# Fitting a helical minibinder to a Cytophaga response regulator

A loop proline, flanked by a lysine and a leucine, is the landmark of this site on a two-component response regulator from Cytophaga hutchinsonii. Beside it lies a largely hydrophobic helix with aspartates at one end.

Target sequence: MADTRKIDSVLLIDDDDIVNFLNTTIIRMTHRVEEIQSVTSGNAAINKLNELYAAGRWPSIICIDINMPGINGWELIDLFKQHFQPMKNKSIVCLLSSSLDPRDQAKAEASDWVDYYVSKPLTANALNNLYNKVLN

Starting 73-residue binder: MNKSIYEMYKEIIRILIFLIEALSNAYDYIKENYDPSDEEVKETLKEIFEAQKKLAKLIKKLEKKKKKLKKKQ

Modelled complex:
Amino acid sequence: MADTRKIDSVLLIDDDDIVNFLNTTIIRMTHRVEEIQSVTSGNAAINKLNELYAAGRWPSIICIDINMPGINGWELIDLFKQHFQPMKNKSIVCLLSSSLDPRDQAKAEASDWVDYYVSKPLTANALNNLYNKVLN
Amino acid sequence: MNKSIYEMYKEIIRILIFLIEALSNAYDYIKENYDPSDEEVKETLKEIFEAQKKLAKLIKKLEKKKKKLKKKQ
């Protein structure tokens, strides 16, 4: 039997709602995720995460666009450290970029709050890696 | 006569989703087989991503049109 285990939830954080829609479409095609939510800013992400934290419904996977106006992806990681310390390692955190800058790669490898640094959009290979990290 | 305009949008959306999947597979193939620091490879990956975004925009537009037809029925 093929592994059909489901991932409870994914939160997508990207200021471009077309990218959020595209990634949602790609994730849905895998039939592996129960709930997909998206927000379009770092501020909206913090508000959503506060809500989920209070409800005991923390996301299994969080995908964050690095290059957002206002609060960028790295600043958002810093806010995670500051406000959600008890939830460290409770999600697989994936940073997404339209170009893979070696400086961002090095920062991701140095951070114990970031599990993956990959290009946009999410692909079948990237999603399989994320799902395996959650389930194993 | 047997097929509604609603069904037309439904079928086109299905095909566009298939095209997004095919482009996702092409993206993975290029990443697995070519050097991502090569400028031609970077440009090709960018072009695939931009094509996927255009398809996603079209899907969103057709979903909106499809929903309007269902409400009018």
């Amino acid at each position: 039997m093929a592994d059909t285990r489901k991932i409870d939830s994914v939160l997508l954080i990207d200021d471009d709602d077309i990218v959020n829609f595209l990634n949602t479409t790609i994730i849905r095609m895998t039939h592996r995720v129960e709930e997909i939510q998206s927000v379009t800013s770092g501020n909206a992400a913090i508000n959503k995460l506060n809500e989920l934290y209070a409800a005991g419904r923390w996301p299994s996977i969080i995908c964050i666009d690095i290059n957002m106006p206002g609060i960028n992806g790295w600043e958002l990681i810093d806010l995670f450290k500051q406000h959600f310390q008890p939830m460290k390692n409770k999600s697989i955190v994936c940073l997404l970029s339209s170009s893979l800058d070696p400086r961002d790669q090095a920062k991701a490898e140095a951070s114990d709050w970031v599990d993956y640094y990959v290009s946009k959009p999410l692909t079948a290979n990237a999603l399989n890696n994320l799902y395996n990290k959650v389930l194993n | 006569m047997n097929k509604s305009i609603y069904e037309m949008y439904k079928e086109i959306i299905r095909i566009l989703i298939f095209l997004i999947e095919a482009l996702s597979n092409a993206y993975d193939y290029i990443k697995e087989n070519y050097d991502p620091s090569d400028e031609e490879v970077k440009e090709t990956l960018k072009e695939i991503f931009e094509a996927q975004k255009k398809l996603a925009k079209l899907i969103k537009k057709l979903e909106k049109k499809k929903k309007k037809l269902k409400k009018k029925q």

Every structure and binding outcome here comes from prediction, and none is measured.

Binder helix 1 reaches from target T25 and M29 to target S119 through N125. Helix 2 covers target I18, F21 and L22 and meets the landmark, target P121. Residues belong to the binder unless labelled as the target's. Each round mutates the parent sequence, meaning the best design so far.

## The faces of the two helices

Round 1 pairs F49->M with K57->S. Binding-wise, the variant is predicted to be impaired. F49 spans target L22, K120 and P121, whereas methionine misses the leucine. The short serine only grazes target I18, and Y27 loses its hydrogen bond to the target K120 backbone. Either mutation could be responsible, and neither is kept.

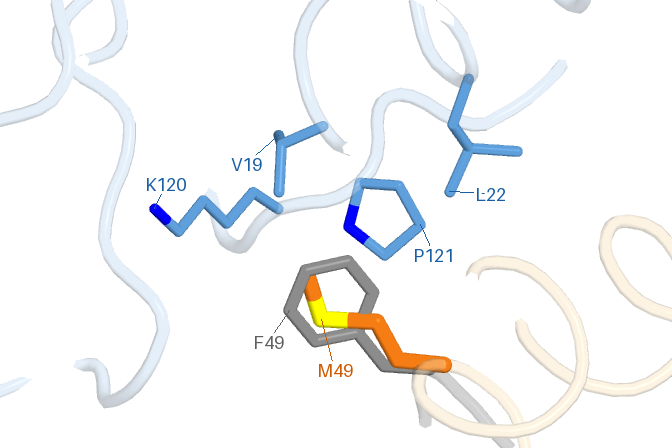
F49->M, with the old side chain in gray, the new one in orange, and target V19, L22, K120 and P121 in blue. In every panel, a dashed line is a polar contact in that particular model; the description keeps to bonds found in a majority of the models.

In round 2, one would expect the I20->L, K60->Y variant to bind more weakly than the parent sequence. Leucine trades target I26 for target T25. Tyrosine still lies against target I18 and F21 but cannot replace the salt bridge to target D17. Y27 and D28 also lose hydrogen bonds, so the cost may be spread across the interface.

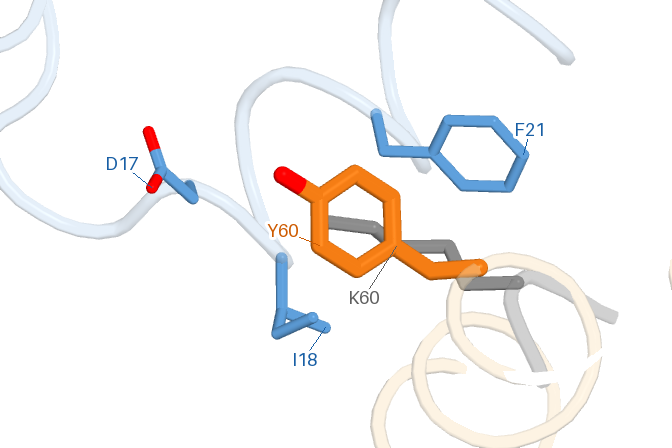
K60->Y beside target D17, I18 and F21.

Bearing K53->R and A56->K in round 3, the binder is predicted to bind far less strongly. No reliable complex emerges, so there are no new contacts to read. A56 normally sits against target F21 and L22, plausibly a poor place for a long, charged side chain.

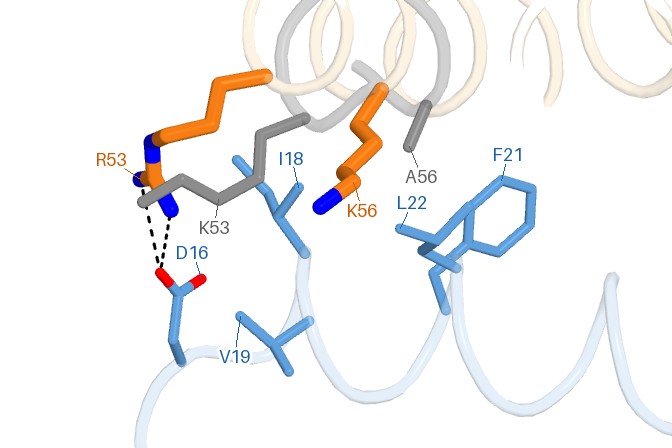
A56->K and K53->R with target D16, I18, V19, F21 and L22.

Should the binder carry Y27->F and K53->E, as in round 4, its computed affinity falls. Phenylalanine stays against target P121 and T123 but, lacking the hydroxyl, gives up hydrogen bonds to target S119 and the target K120 backbone. E53 brings a negative charge close to target D16, so repulsion may contribute.

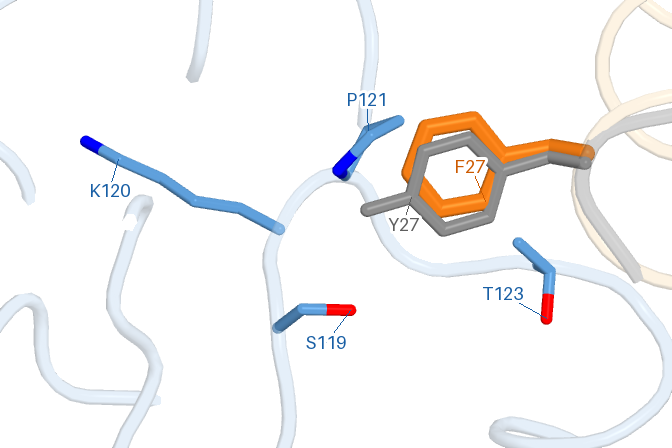
Y27->F with target S119, K120, P121 and T123.

Round 5 concerns Q52->L and A56->I: predicted binding holds. L52 touches target L22 as glutamine does, and I56 adds target I18 to alanine's contacts. Helix 1 contacts rearrange, with I20 leaving target L22, so gains and losses may cancel. Position 56 apparently has room for a larger hydrophobe, but a tie leaves the parent sequence in place.

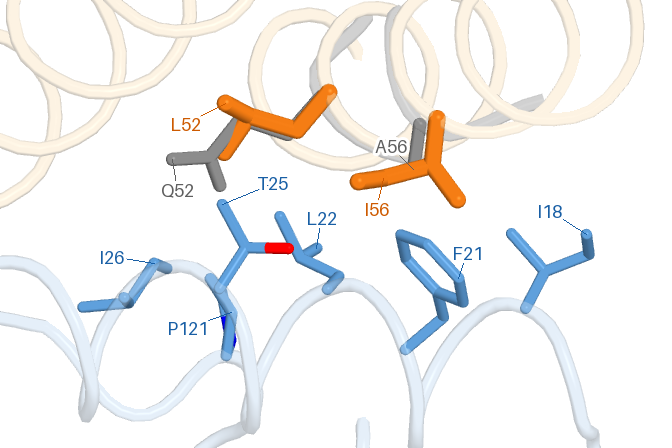
A56->I and Q52->L near target I18, F21, L22 and P121.

With Y27->W and K53->R in place for round 6, modelled binding stays level. Tryptophan covers target S119, P121 and T123 without tyrosine's hydrogen bonds. Arginine moves from target I18 to target V19 and forms a salt bridge with target D16, perhaps compensating. Its tolerance here points to A56->K as the likelier problem in round 3.

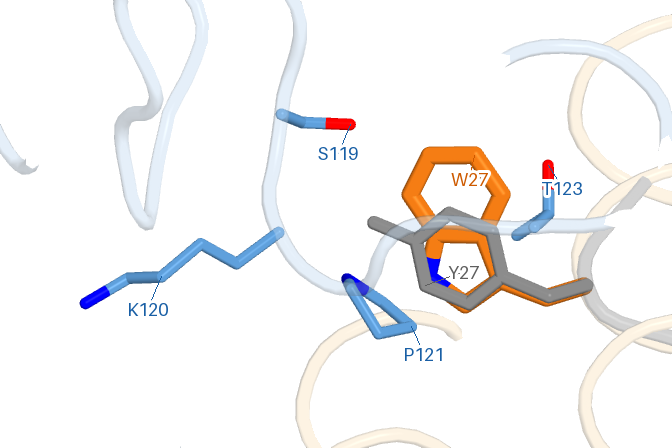
Y27->W beside target S119, K120, P121 and T123.

Round 7 combines I20->L with D28->A, and predicted binding is essentially unchanged. L20 again favors target T25 over target I26. Alanine still touches target T123 but drops the hydrogen bonds to that residue and the target N125 backbone. The contacts do not explain why these losses cost so little.

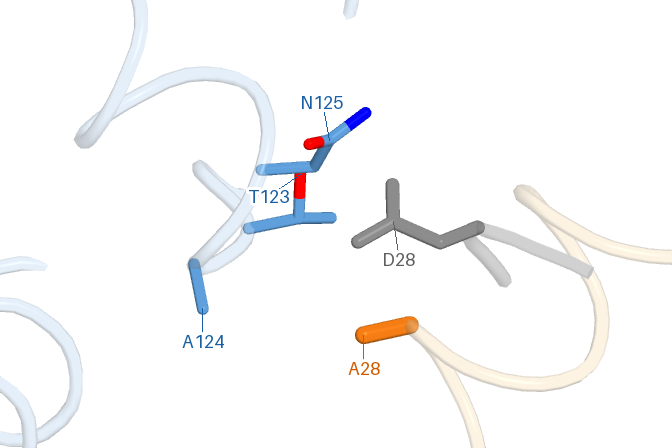
D28->A with target T123, A124 and N125.

## Around the target's proline loop

One would expect round 8's variant, S24->Q with F49->M, to bind more weakly than the parent sequence. Where serine only skims the target, glutamine reaches target I26 and M29 and hydrogen-bonds to the target L122 backbone. However, M49 retains only target P121, and I17 leaves target T25 and M29. The new contacts seem insufficient to offset the lost packing.

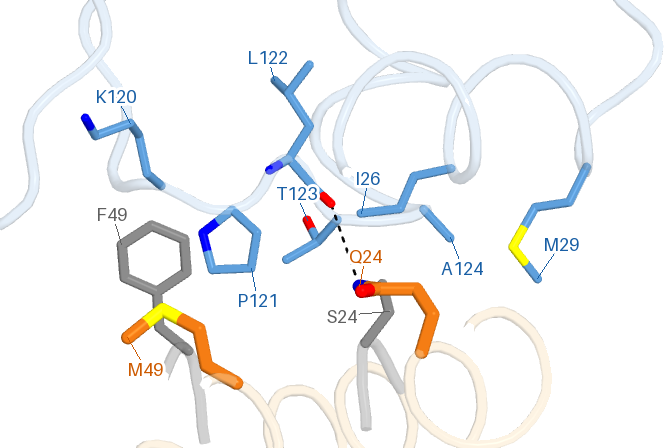
S24->Q and F49->M with target I26, M29, K120, P121 and L122.

Carrying I20->V and F49->W in round 9, the binder is predicted to bind less strongly. Valine preserves the contacts with target L22 and I26, and tryptophan adds target V19 to phenylalanine's set. Yet A56 leaves target F21, and Y27 loses its hydrogen bond to target S119. The larger ring may disturb the surrounding fit, though the smaller valine could also matter.

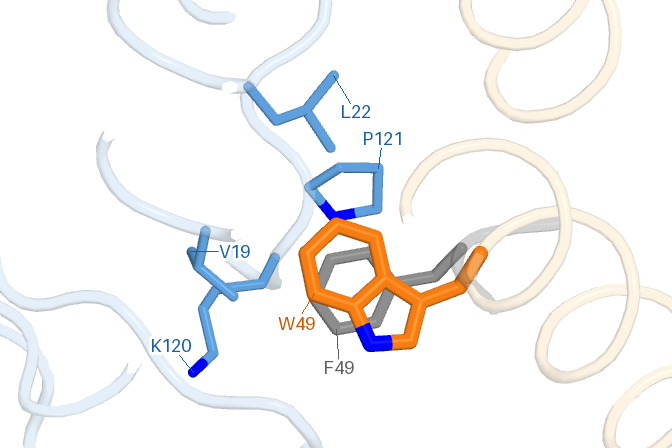
F49->W among target V19, L22, K120 and P121.

Should the binder take D28->I and F49->L, as in round 10, its predicted affinity falls sharply. It cannot be placed on the target with confidence. On chemical grounds, isoleucine cannot make aspartate's hydrogen bonds to target T123 and N125, and leucine offers target P121 no aromatic face.

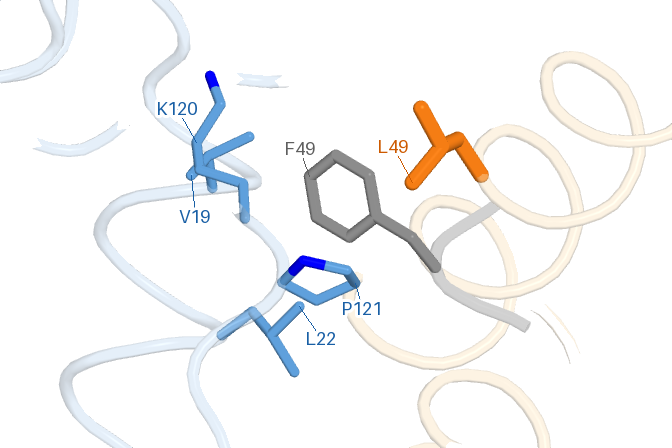
F49->L with target V19, L22, K120 and P121.

Round 11 tests K31->S with F49->L: computed binding worsens greatly. L49 touches target K120 and P121 but misses target L22, while Y27 loses target P121 and its hydrogen bond to the target K120 backbone. S31 makes no lasting contact, but K31 only brushes target S119 to begin with, making leucine the stronger suspect.

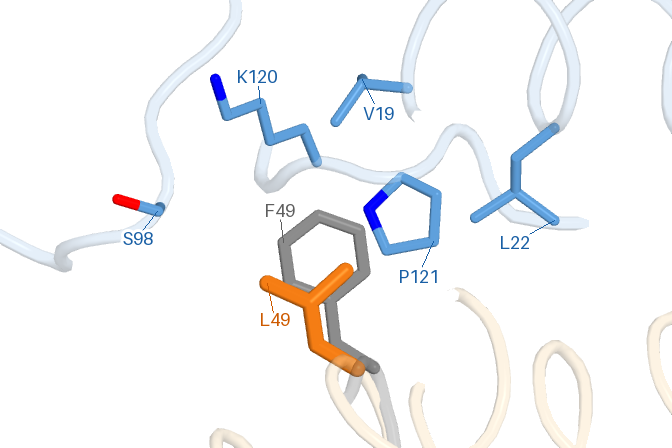
F49->L near target V19, L22, S98, K120 and P121.

With I17->V and F49->K in round 12, predicted binding drops steeply. Valine keeps target M29 but loses target T25. Lysine replaces the ring's packing with a hydrogen bond to the target K120 backbone. The binder shifts, picking up contacts elsewhere while Y27 loses its hydrogen bonds. A polar bond seems a poor exchange for covering this nonpolar patch.

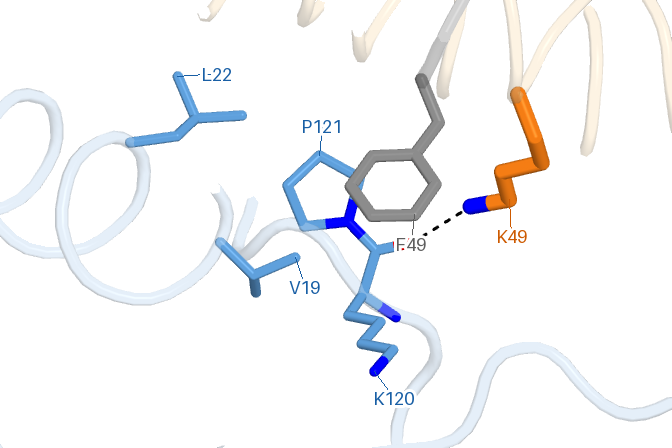
F49->K beside target V19, L22, K120 and P121.

## Along the target's hydrophobic helix

Round 13 introduces E21->F and K60->Q. Binding-wise, the variant is predicted to be about the same. The new phenylalanine keeps target M29 and adds target I26. Glutamine retains target F21 but loses target I18 and the salt bridge to target D17. Extra hydrophobic contact may balance the missing charge pair.

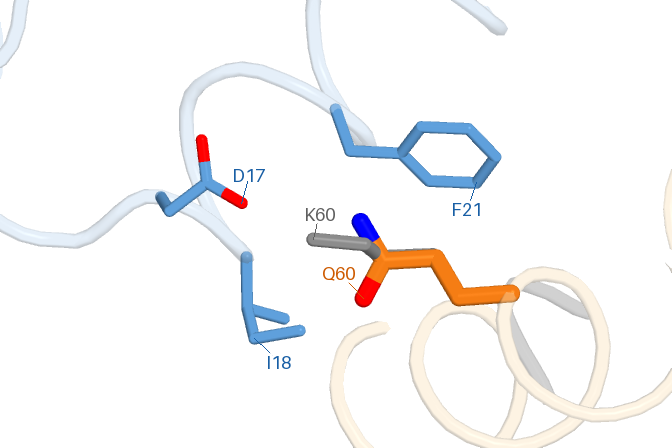
K60->Q with target D17, I18 and F21.

For round 14, one would expect F49->H with A56->E to bind far more weakly than the parent sequence. The modelled complex is too uncertain to interpret. Histidine is more polar than phenylalanine, and glutamate would put a charge against target F21 and L22, so both plausibly mismatch this greasy surface.

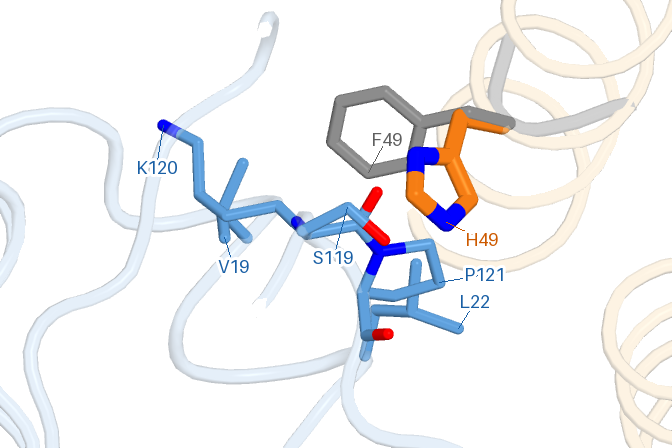
F49->H laid onto the parent sequence's pose, with target V19, L22, S119, K120 and P121.

Bearing F49->M and K57->R in round 15, the binder is predicted to bind less strongly. Arginine preserves the contact with target I18, while methionine again misses target L22. F49->M has now fared worse with three different partners, which suggests that losing the ring is the common cause.

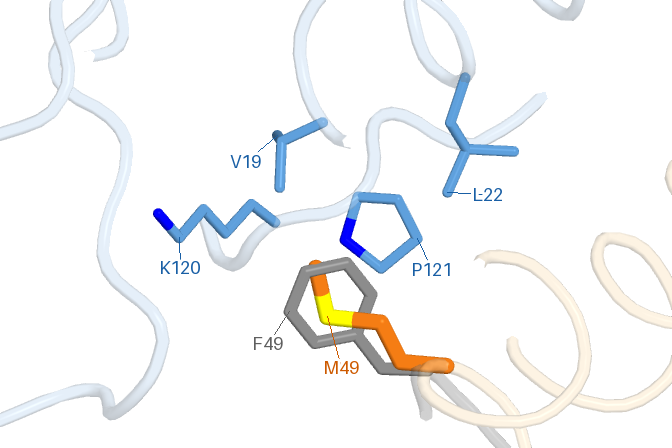
F49->M among target V19, L22, K120 and P121.

Give the binder I17->V and K53->I, as round 16 does, and its expected affinity holds steady. Valine keeps target T25 and M29 this time, and I53 extends from target I18 to target V19 and L22 without a clear net benefit. The tolerance of I17->V implicates F49->K in round 12. The parent sequence is still the starting design.

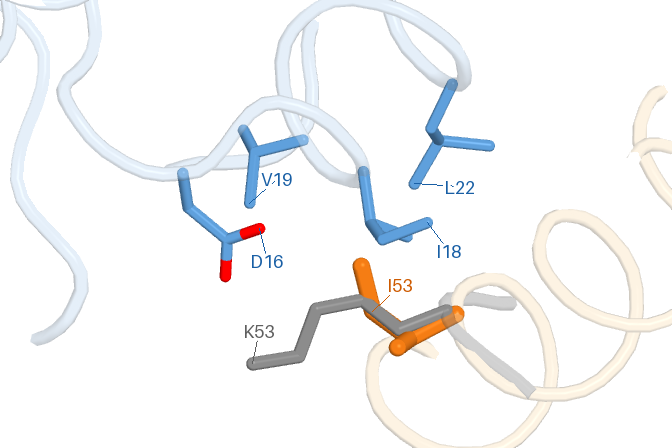
K53->I beside target D16, I18, V19 and L22.

## The polar edges of the site

Round 17 concerns S24->T and K31->E: predicted binding improves. Threonine's extra methyl group accompanies closer contact with target T123, and glutamate hydrogen-bonds to target S119, which lysine hardly reaches. Both positions become engaged, and either could account for the gain. Both mutations enter the parent sequence.

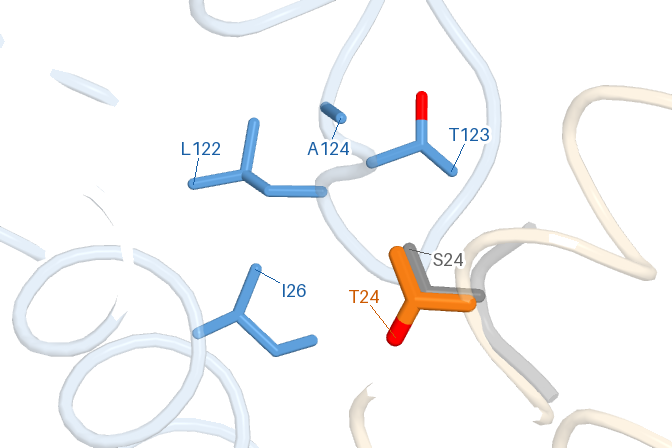
S24->T with target I26, L122, T123 and A124.

With E21->D and K60->R added in round 18, modelled binding stays level. The shorter aspartate still touches target M29. Arginine keeps the salt bridge to target D17 and the contact with target I18, though it leaves target F21. Both swaps conserve charge, which may explain the tie, and the pair is not adopted.

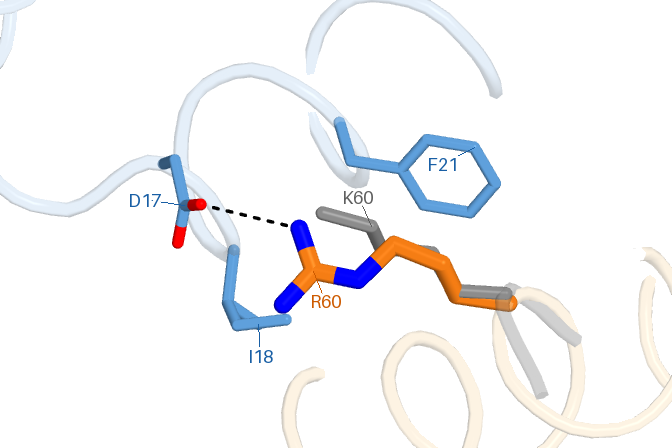
K60->R near target D17, I18 and F21.

Round 19 combines Y27->K with K60->R, and predicted binding is improved. Lysine lies along target S119, P121 and T123 and keeps the hydrogen bond to the serine. It also bonds to the backbone of target S119 and P121, replacing tyrosine's bond to the target K120 backbone. A flexible chain tipped with an amine suits such backbone carbonyls. R60 retains the salt bridge to target D17, and T24 gains target I26. Round 18 hints that K27 matters more than R60, but neither is tested alone. Both are kept.

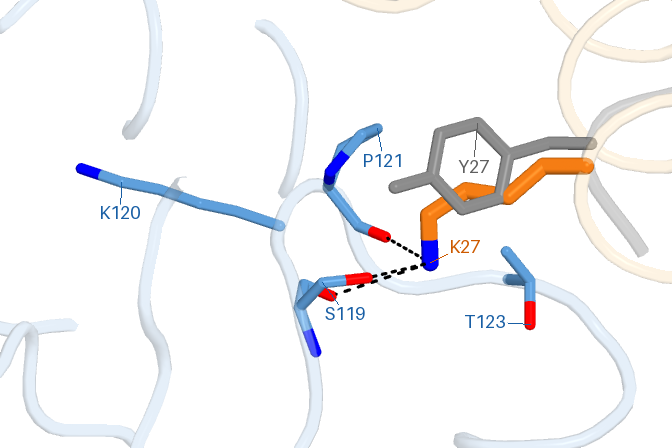
Y27->K with target S119, K120, P121 and T123.

## The interface as a whole

The best design carries S24->T, Y27->K, K31->E and K60->R, and is predicted to bind better than the start, with a confidently modelled interface.

Its sequence: MNKSIYEMYKEIIRILIFLIEALTNAKDYIEENYDPSDEEVKETLKEIFEAQKKLAKLIRKLEKKKKKLKKKQ

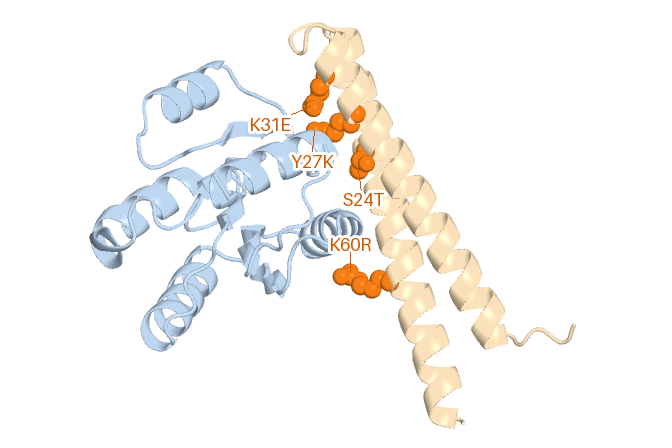
The whole final complex, with the target in pale blue, the binder in pale orange, and binder T24, K27, E31 and R60 as orange spheres.

The predictions favor a hydrophobic center with polar edges. Phenylalanine at position 49 bridges target L22 and the proline loop, and every replacement tried fares worse, although each comes with a second mutation. I17, I20, A56 and I59 supply nonpolar cover for the target helix, with valine tolerated at 17 and isoleucine at 56.

Along target S119 through N125, the favored combination is threonine at 24 for packing, lysine at 27 for backbone hydrogen bonds and glutamate at 31 for the target serine. D28 and E32 add hydrogen bonds, though D28 appears replaceable by alanine. At the opposite edge, lysine or arginine at 60 complements target D17.

The predictions argue against replacing F49 and, more tentatively, against either charge at position 56 or an acidic residue at 53 beside target D16.